# Fitting a nanobody to a nucleotidyl transferase domain protein

A phenylalanine juts from a helix in the middle of this binding site, with hydrophobic neighbours close by and charged residues farther out. It belongs to our target, a polymerase nucleotidyl transferase domain-containing protein from Alphaproteobacteria.

Target sequence: MEKDAVIAKLREHEGELRAAGVQALSLFGSVARGDANEQSDVDVVVQLDDDVMGRGFDYFGSLAALKEKLEFILGKPVDIVSEPIHKPRLAKEIAKDRTLAF

Starting nanobody (VHH): EVQLVESGGGLVQPGGSLRLSCAASGFTFSIYLMAWYRQAPGKGRELVAGINEDGITEYADSVKGRFTISRDNAKNTLYLQMNSLRPEDTAVYYCAAFTFGGEYSGIFKPYWGQGTLVTVSS

The predicted pose of the binder on its target:
Amino acid sequence: MEKDAVIAKLREHEGELRAAGVQALSLFGSVARGDANEQSDVDVVVQLDDDVMGRGFDYFGSLAALKEKLEFILGKPVDIVSEPIHKPRLAKEIAKDRTLAF
Amino acid sequence: EVQLVESGGGLVQPGGSLRLSCAASGFTFSIYLMAWYRQAPGKGRELVAGINEDGITEYADSVKGRFTISRDNAKNTLYLQMNSLRPEDTAVYYCAAFTFGGEYSGIFKPYWGQGTLVTVSS
């Protein structure tokens, strides 16, 4: 799936995703770079609402549910990174090709 | 090949006790955040209890004082001791493991077991 098609699909579901606690969503990785194929995962960075971030252990369950929702929307495996990005190597790699969807 | 296999579910009367176990394999158990979730018929999946790699625990308000989560890192096993069981505790109970592992640490990786049914009925 091409980068612009992925972004369009995500924007079609923006209301649903915001209702689930997503404040912002960006692509990174092979889809964002434009070198993805039909076998590629879709890599996303999400910024979640403060109330989702403050759920303690249930924050991780919320991330798992979001992963499933994005996979359903896109029809492809999805990897999630949640902001803030604490690992410097990962933050640097994401910054290279990060593309805002909304 | 991550596997989480729950056991210990069954039928029990109100006020009874059960001990759930979750045998974990395929990962370094001691560094994972582990949790029990449950799903009652027609409802969403909800957190019951969690325990992090340092042994810090959290419980849903509905189970505080009745349930105890624990982990045995030498046996790669997660436990849930359930006392004073009530009909509203009836659900499929799932073992969960969460990590942000790998060379690019920070990518969220959730793992789930198959579930074990707990029925509390008189």

Residues are numbered sequentially along each chain, not by an antibody scheme. That phenylalanine is the target's Phe60, and it meets the binder's Leu33 from the CDR1 loop and Phe98, Phe100 and Phe108 from CDR3. CDR2 rests against target Phe57, while binder Arg45 and Lys109 form salt bridges with target Glu68 and Asp79, respectively.

Each round makes a mutation in the incumbent, the best design so far. All structures and binding changes here come from a model's predictions, and none is measured.

Round 1. What E58T, in CDR2, does to predicted binding is weaken it. The binder's Glu58 lies against target Phe57 and hydrogen-bonds to its backbone. Threonine keeps the packing but loses the bond, probably because it is too short to reach. Glu58 stays.

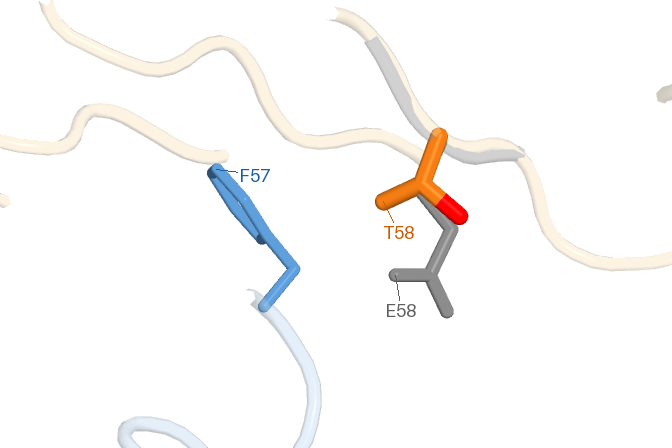
E58T beside target Phe57, with the old binder laid onto the new pose, the old side chain in gray, the new one in orange and the target in blue. Each close-up shows one of several predicted models, with close polar atoms joined by dashes; the text counts only contacts that most of the models share.

Round 2. Binding-wise, the P110D variant is predicted to be improved. Pro110, in the binder's CDR3, rests on target Ala64 and Lys67. Aspartate keeps the Ala64 contact and forms a salt bridge with Lys67, a charge pairing that proline cannot offer and that likely explains the gain. P110D is carried forward.

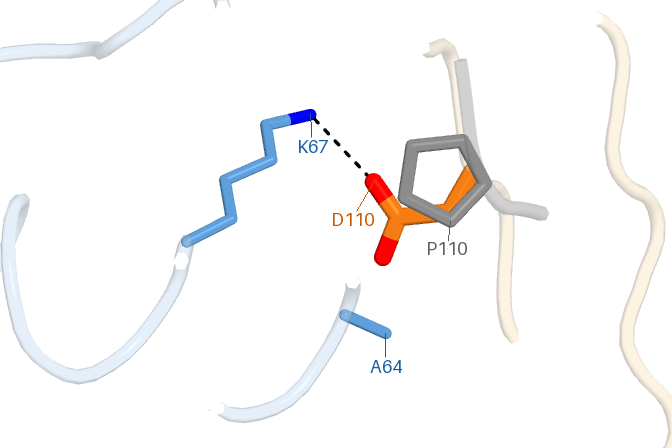
P110D with target Ala64 and Lys67.

Round 3. In this model, G106W appears to leave the binder worse at binding the target. Gly106 in CDR3 only grazes target Ile80, Val81, Lys87 and Leu90, whereas tryptophan settles against Lys87 and Leu90. The loop may need glycine's small size or backbone freedom more than the added packing, and the mutation is dropped.

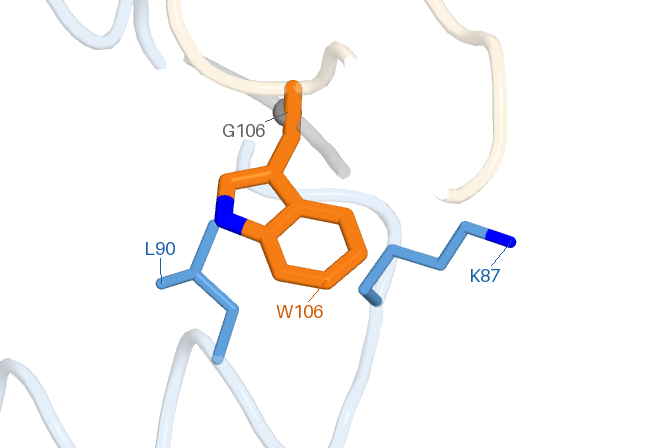
G106W with target Lys87 and Leu90.

Round 4. What A35V does to modelled binding is leave it about as is. Either residue at this CDR1 position touches target Phe57. With the bulkier valine, binder Tyr37 stops packing against target Gly61 and binder Trp112 leaves target Ala64, apparently at little net cost. The incumbent keeps alanine.

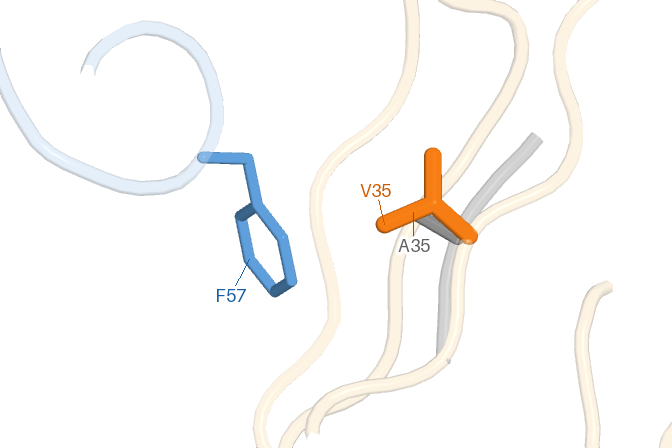
A35V next to target Phe57.

Round 5. Binding-wise, the L33M variant is computed to be essentially unchanged. Leu33 in CDR1 contacts target Phe57 and Phe60, and so does methionine. One medium-sized hydrophobic side chain seems to serve these rings as well as the other, and leucine stays.

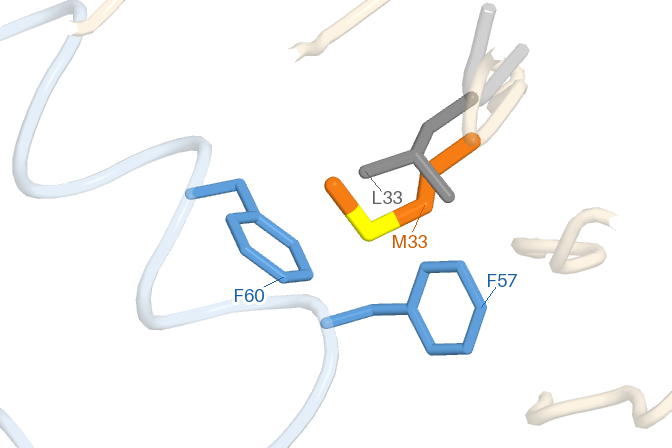
L33M with target Phe57 and Phe60.

Round 6. In this model, E58R appears to make the nanobody a poorer binder. Its Glu58 sits near the like-charged target Asp58, and arginine turns that mismatch into a salt bridge while still touching target Phe57. However, the hydrogen bond to the Phe57 backbone disappears, as it does with threonine, which suggests that this bond matters. Binder Tyr37 and Leu47 also lose their holds on target Gly61 and Phe57, respectively. Glutamate is retained.

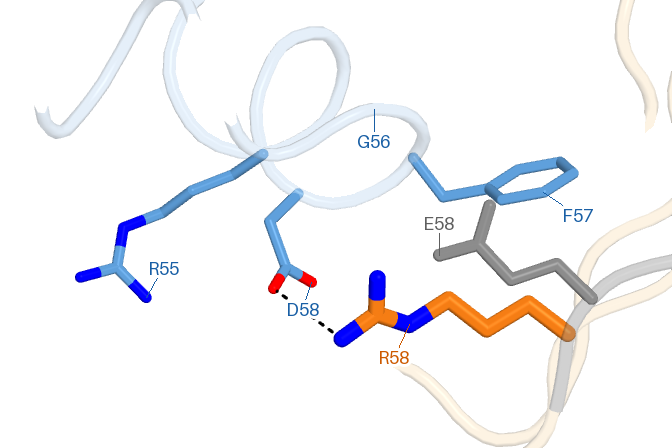
E58R among target Arg55, Gly56, Phe57 and Asp58.

Round 7. What F108Y does to expected binding is weaken it. Phe108 in CDR3 nestles against target Leu63 and Ala64, and its backbone hydrogen-bonds to that of target Ile80. Tyrosine keeps all this, adds packing on target Phe60 and Ile80, and hydrogen-bonds to the backbones of Phe60 and Ala64. The contacts do not explain the decline, though burying a hydroxyl may cost more than the new bonds repay. Phe108 stays.

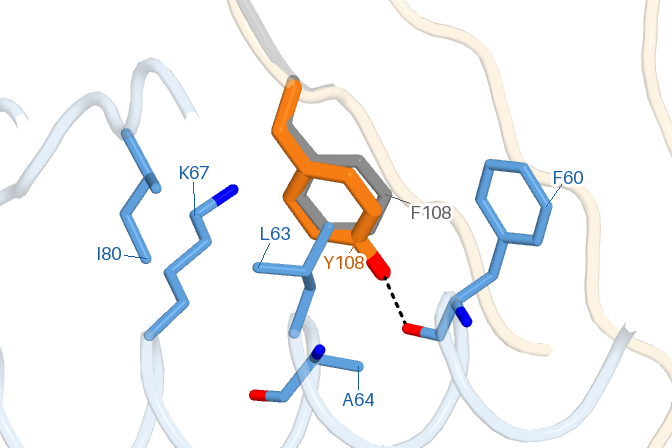
F108Y with target Phe60, Leu63, Ala64, Lys67 and Ile80.

Round 8. Binding-wise, the F108I variant is predicted to be severely impaired. Where phenylalanine sits against target Leu63 and Ala64, the isoleucine variant yields no reliable bound arrangement, so there are no new contacts to interpret. A side chain that branches right beside the backbone may fit poorly here. The incumbent stands.

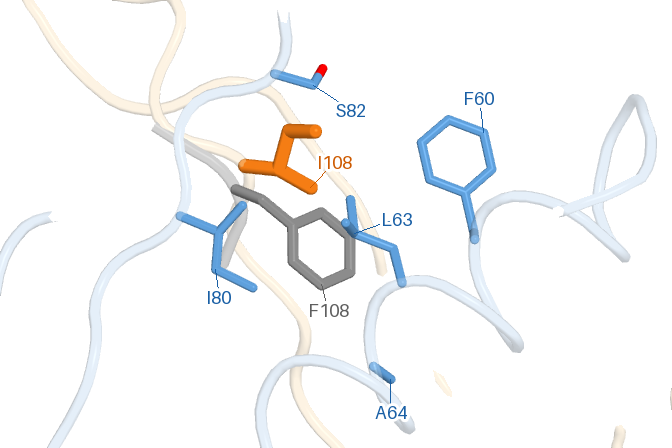
F108I with target Phe60, Leu63, Ala64, Ile80 and Ser82.

Round 9. In this model, S105G appears to leave the binder better at binding the target. Ser105 in CDR3 leans on target Lys87, while glycine merely brushes Lys87 and Leu90. Next door, binder Tyr104 gains contact with target Glu93, so a more flexible backbone may be letting the tyrosine settle in. S105G joins P110D in the incumbent.

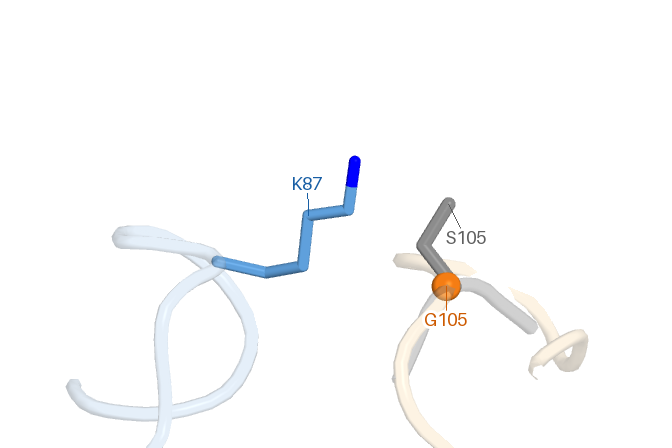
S105G beside target Lys87.

Round 10. What F98M does to predicted binding is weaken it sharply. Methionine at this CDR3 position still meets target Phe60. Elsewhere, binder Phe100 picks up target Tyr59, and binder Asp110 loses target Ala64. A flexible chain is plausibly a poor substitute for one aromatic ring packed against another, and Phe98 remains.

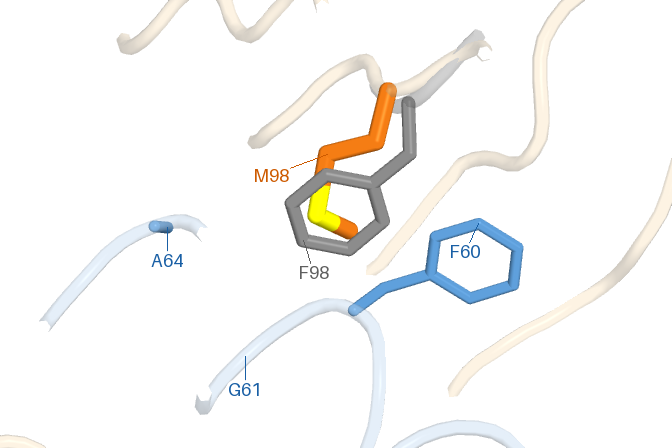
F98M with target Phe60, Gly61 and Ala64.

Round 11. Binding-wise, the F108W variant is greatly impaired in the model. In the current incumbent, Phe108 touches target Phe60, Leu63 and Ala64. Tryptophan holds on to Phe60, Leu63 and the backbone bond with target Ile80 but loses Ala64, and binder Phe100 comes away from Leu63. The larger ring seems to crowd this space, and it is not kept.

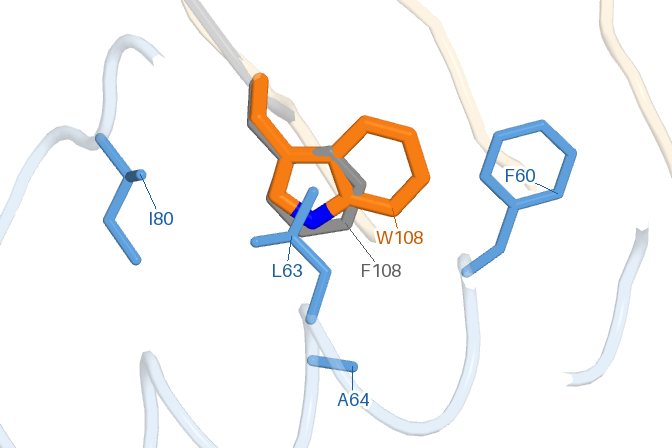
F108W with target Phe60, Leu63, Ala64 and Ile80.

Round 12. In this model, I107H appears to loosen the binder's hold on the target. Ile107 in CDR3 lies against target Asp79, on a strand, whereas histidine contacts target Phe28 and Val81. The polar ring may be less suited to those hydrophobic partners than isoleucine is to its original spot. Ile107 stays.

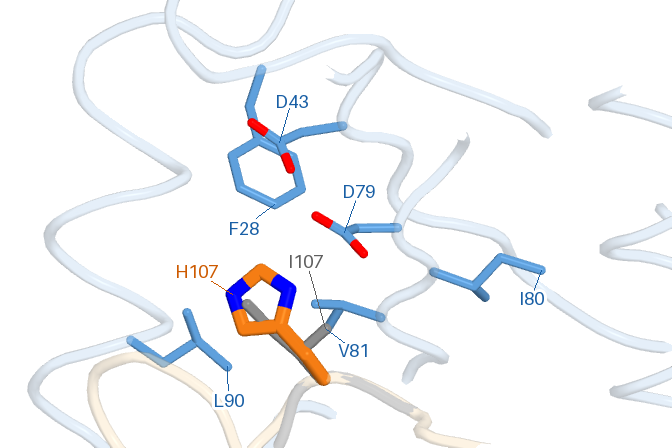
I107H with target residues including Phe28, Asp79 and Val81.

Round 13. What F98L does to computed binding is weaken it greatly. Like methionine, leucine preserves the contact with target Phe60, and binder Phe100 again gains target Tyr59. Both replacements are hydrophobic, which suggests that position 98 depends on the flat ring itself. The incumbent is unchanged.

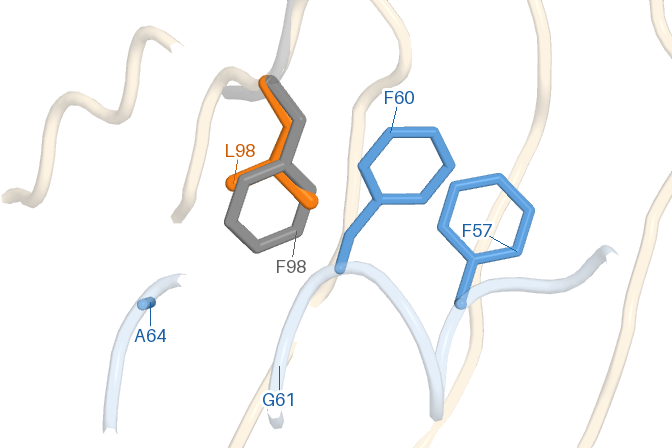
F98L with target Phe57, Phe60, Gly61 and Ala64.

Round 14. Binding-wise, the F108T variant is expected to be far weaker. The model cannot place it on the target with confidence, so nothing can be compared with phenylalanine's packing on target Phe60, Leu63 and Ala64. Threonine branches near the backbone as isoleucine does, and is also small and polar, likely a poor match for this greasy patch. It is discarded.

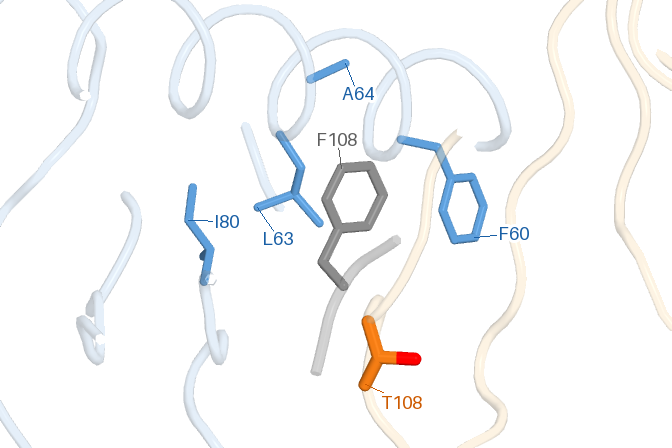
The F108T variant laid onto the earlier design's pose, with target Phe60, Leu63, Ala64 and Ile80.

Round 15. In this model, I31D appears to make the nanobody a better binder. Neither isoleucine nor aspartate at this CDR1 position touches the target consistently, although binder Glu58 gains packing against target Gly56. The effect may be indirect, and the contacts offer no firm explanation. I31D is carried forward with S105G and P110D.

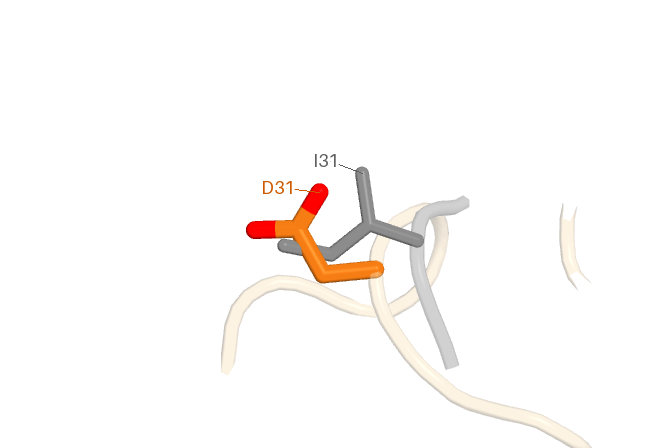
I31D, with no target residue close enough to be drawn.

Round 16. What D110W does to modelled binding is weaken it severely. Tryptophan spreads over target Phe60, Gly61 and Ala64 but gives up aspartate's salt bridge with Lys67. Binder Arg45 also loses its bridge to target Glu68, and binder Tyr37 and Leu47 part from target Asp58. New contacts, including a hydrogen bond from binder Trp112 to Glu68, apparently cannot replace the lost charge pairs. Asp110 stays.

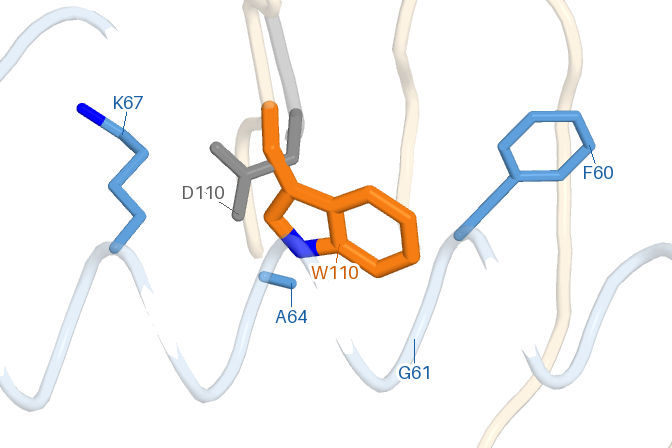
D110W with target Phe60, Gly61, Ala64 and Lys67.

Round 17. Binding-wise, the F108L variant is predicted to be impaired. Leucine retains target Leu63, Ala64 and Ile80, including the backbone bond, but no longer reaches Phe60. Binder Lys109 loses its salt bridge with target Asp79, and binder Asp110 ends up near the like-charged target Glu68. Leucine seems to fill the ring's space only in part, and it is not adopted.

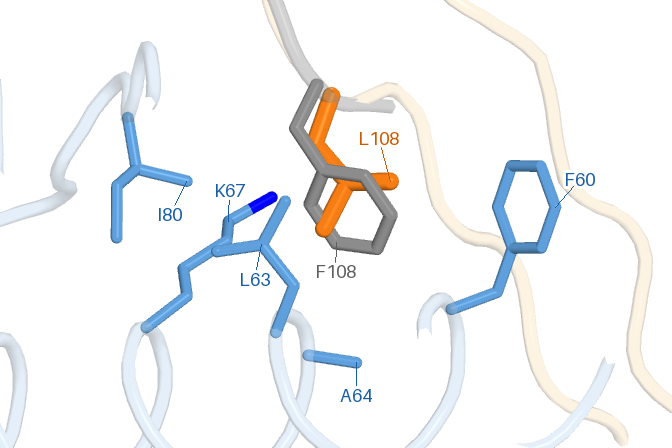
F108L with target Phe60, Leu63, Ala64, Lys67 and Ile80.

Round 18. In this model, F100M appears to leave the binder worse at binding the target. Both side chains at this CDR3 position touch target Phe60 and Leu63, but the surroundings shift. Binder Tyr37 and Leu47 lose target Asp58, while target Phe57 trades binder Asn52 for Ala35, Tyr37 and Phe98. The rigid ring may help keep the interface aligned, and Phe100 is retained.

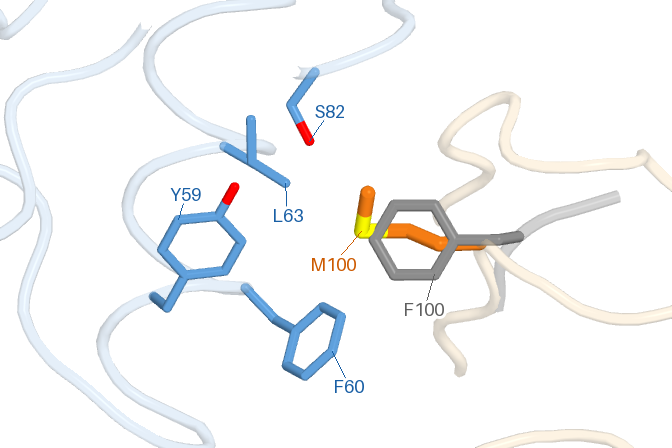
F100M with target Tyr59, Phe60, Leu63 and Ser82.

Round 19. What F108M does to predicted binding is weaken it by a wide margin. Methionine still reaches target Phe60, Leu63 and Ala64, but both the packing and the backbone bond with Ile80 vanish. Contacts around target Phe57 also rearrange, and binder Glu58 comes close to the negative target Asp58. Losing the tie to the strand probably contributes, and Phe108 stays.

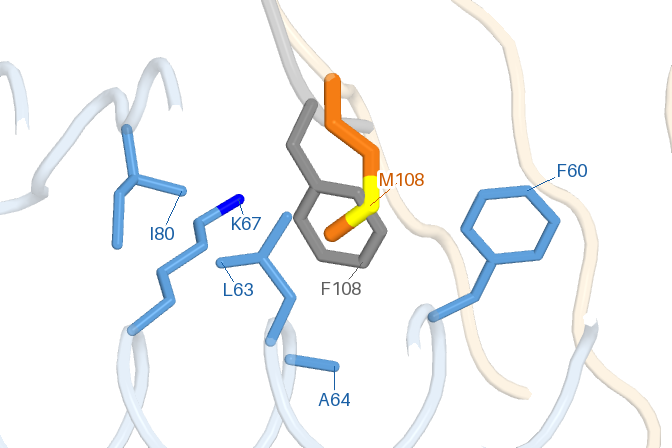
F108M with target Phe60, Leu63, Ala64, Lys67 and Ile80.

The best design overall is I31D+S105G+P110D, which has a confidently modelled interface and is predicted to bind far better than the starting nanobody.

Final sequence: EVQLVESGGGLVQPGGSLRLSCAASGFTFSDYLMAWYRQAPGKGRELVAGINEDGITEYADSVKGRFTISRDNAKNTLYLQMNSLRPEDTAVYYCAAFTFGGEYGGIFKDYWGQGTLVTVSS

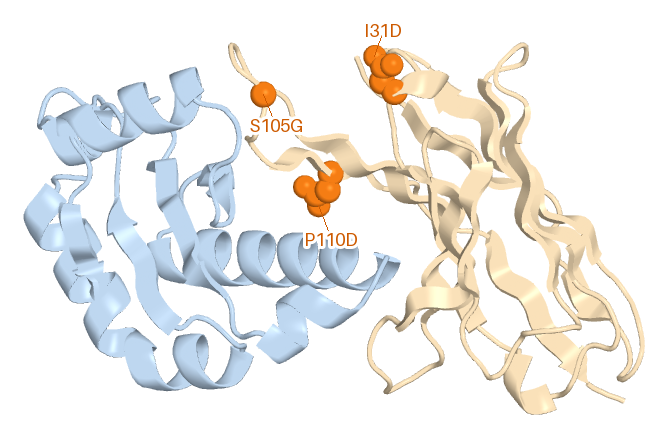
The whole final complex, with the target in pale blue, the binder in pale orange and the I31D+S105G+P110D positions as orange spheres.

So what does this target want from a binder? The predictions favor phenylalanines at binder positions 98, 100 and 108, gathered around target Phe60 and Leu63. Phe108 links that helix to the strand at target Ile80, and every replacement tried there fares worse, with tyrosine and leucine doing the least harm.

Around this core, the predictions favor matched charges, above all binder Asp110 facing target Lys67. The best design also keeps the salt bridges of its Arg45 and Lys109, though neither position is tested directly. Binder Glu58 is preferred at the backbone of target Phe57, as is binder Ile107 beside target Asp79. Glycine suits binder positions 105 and 106, aspartate helps at 31 for unclear reasons, and 33 and 35 tolerate the modest hydrophobic swaps tried.

The predictions argue against replacing the core rings with non-aromatic side chains, putting tryptophan at binder positions 106, 108 or 110, and giving up an established backbone hydrogen bond or salt bridge in exchange for new contacts.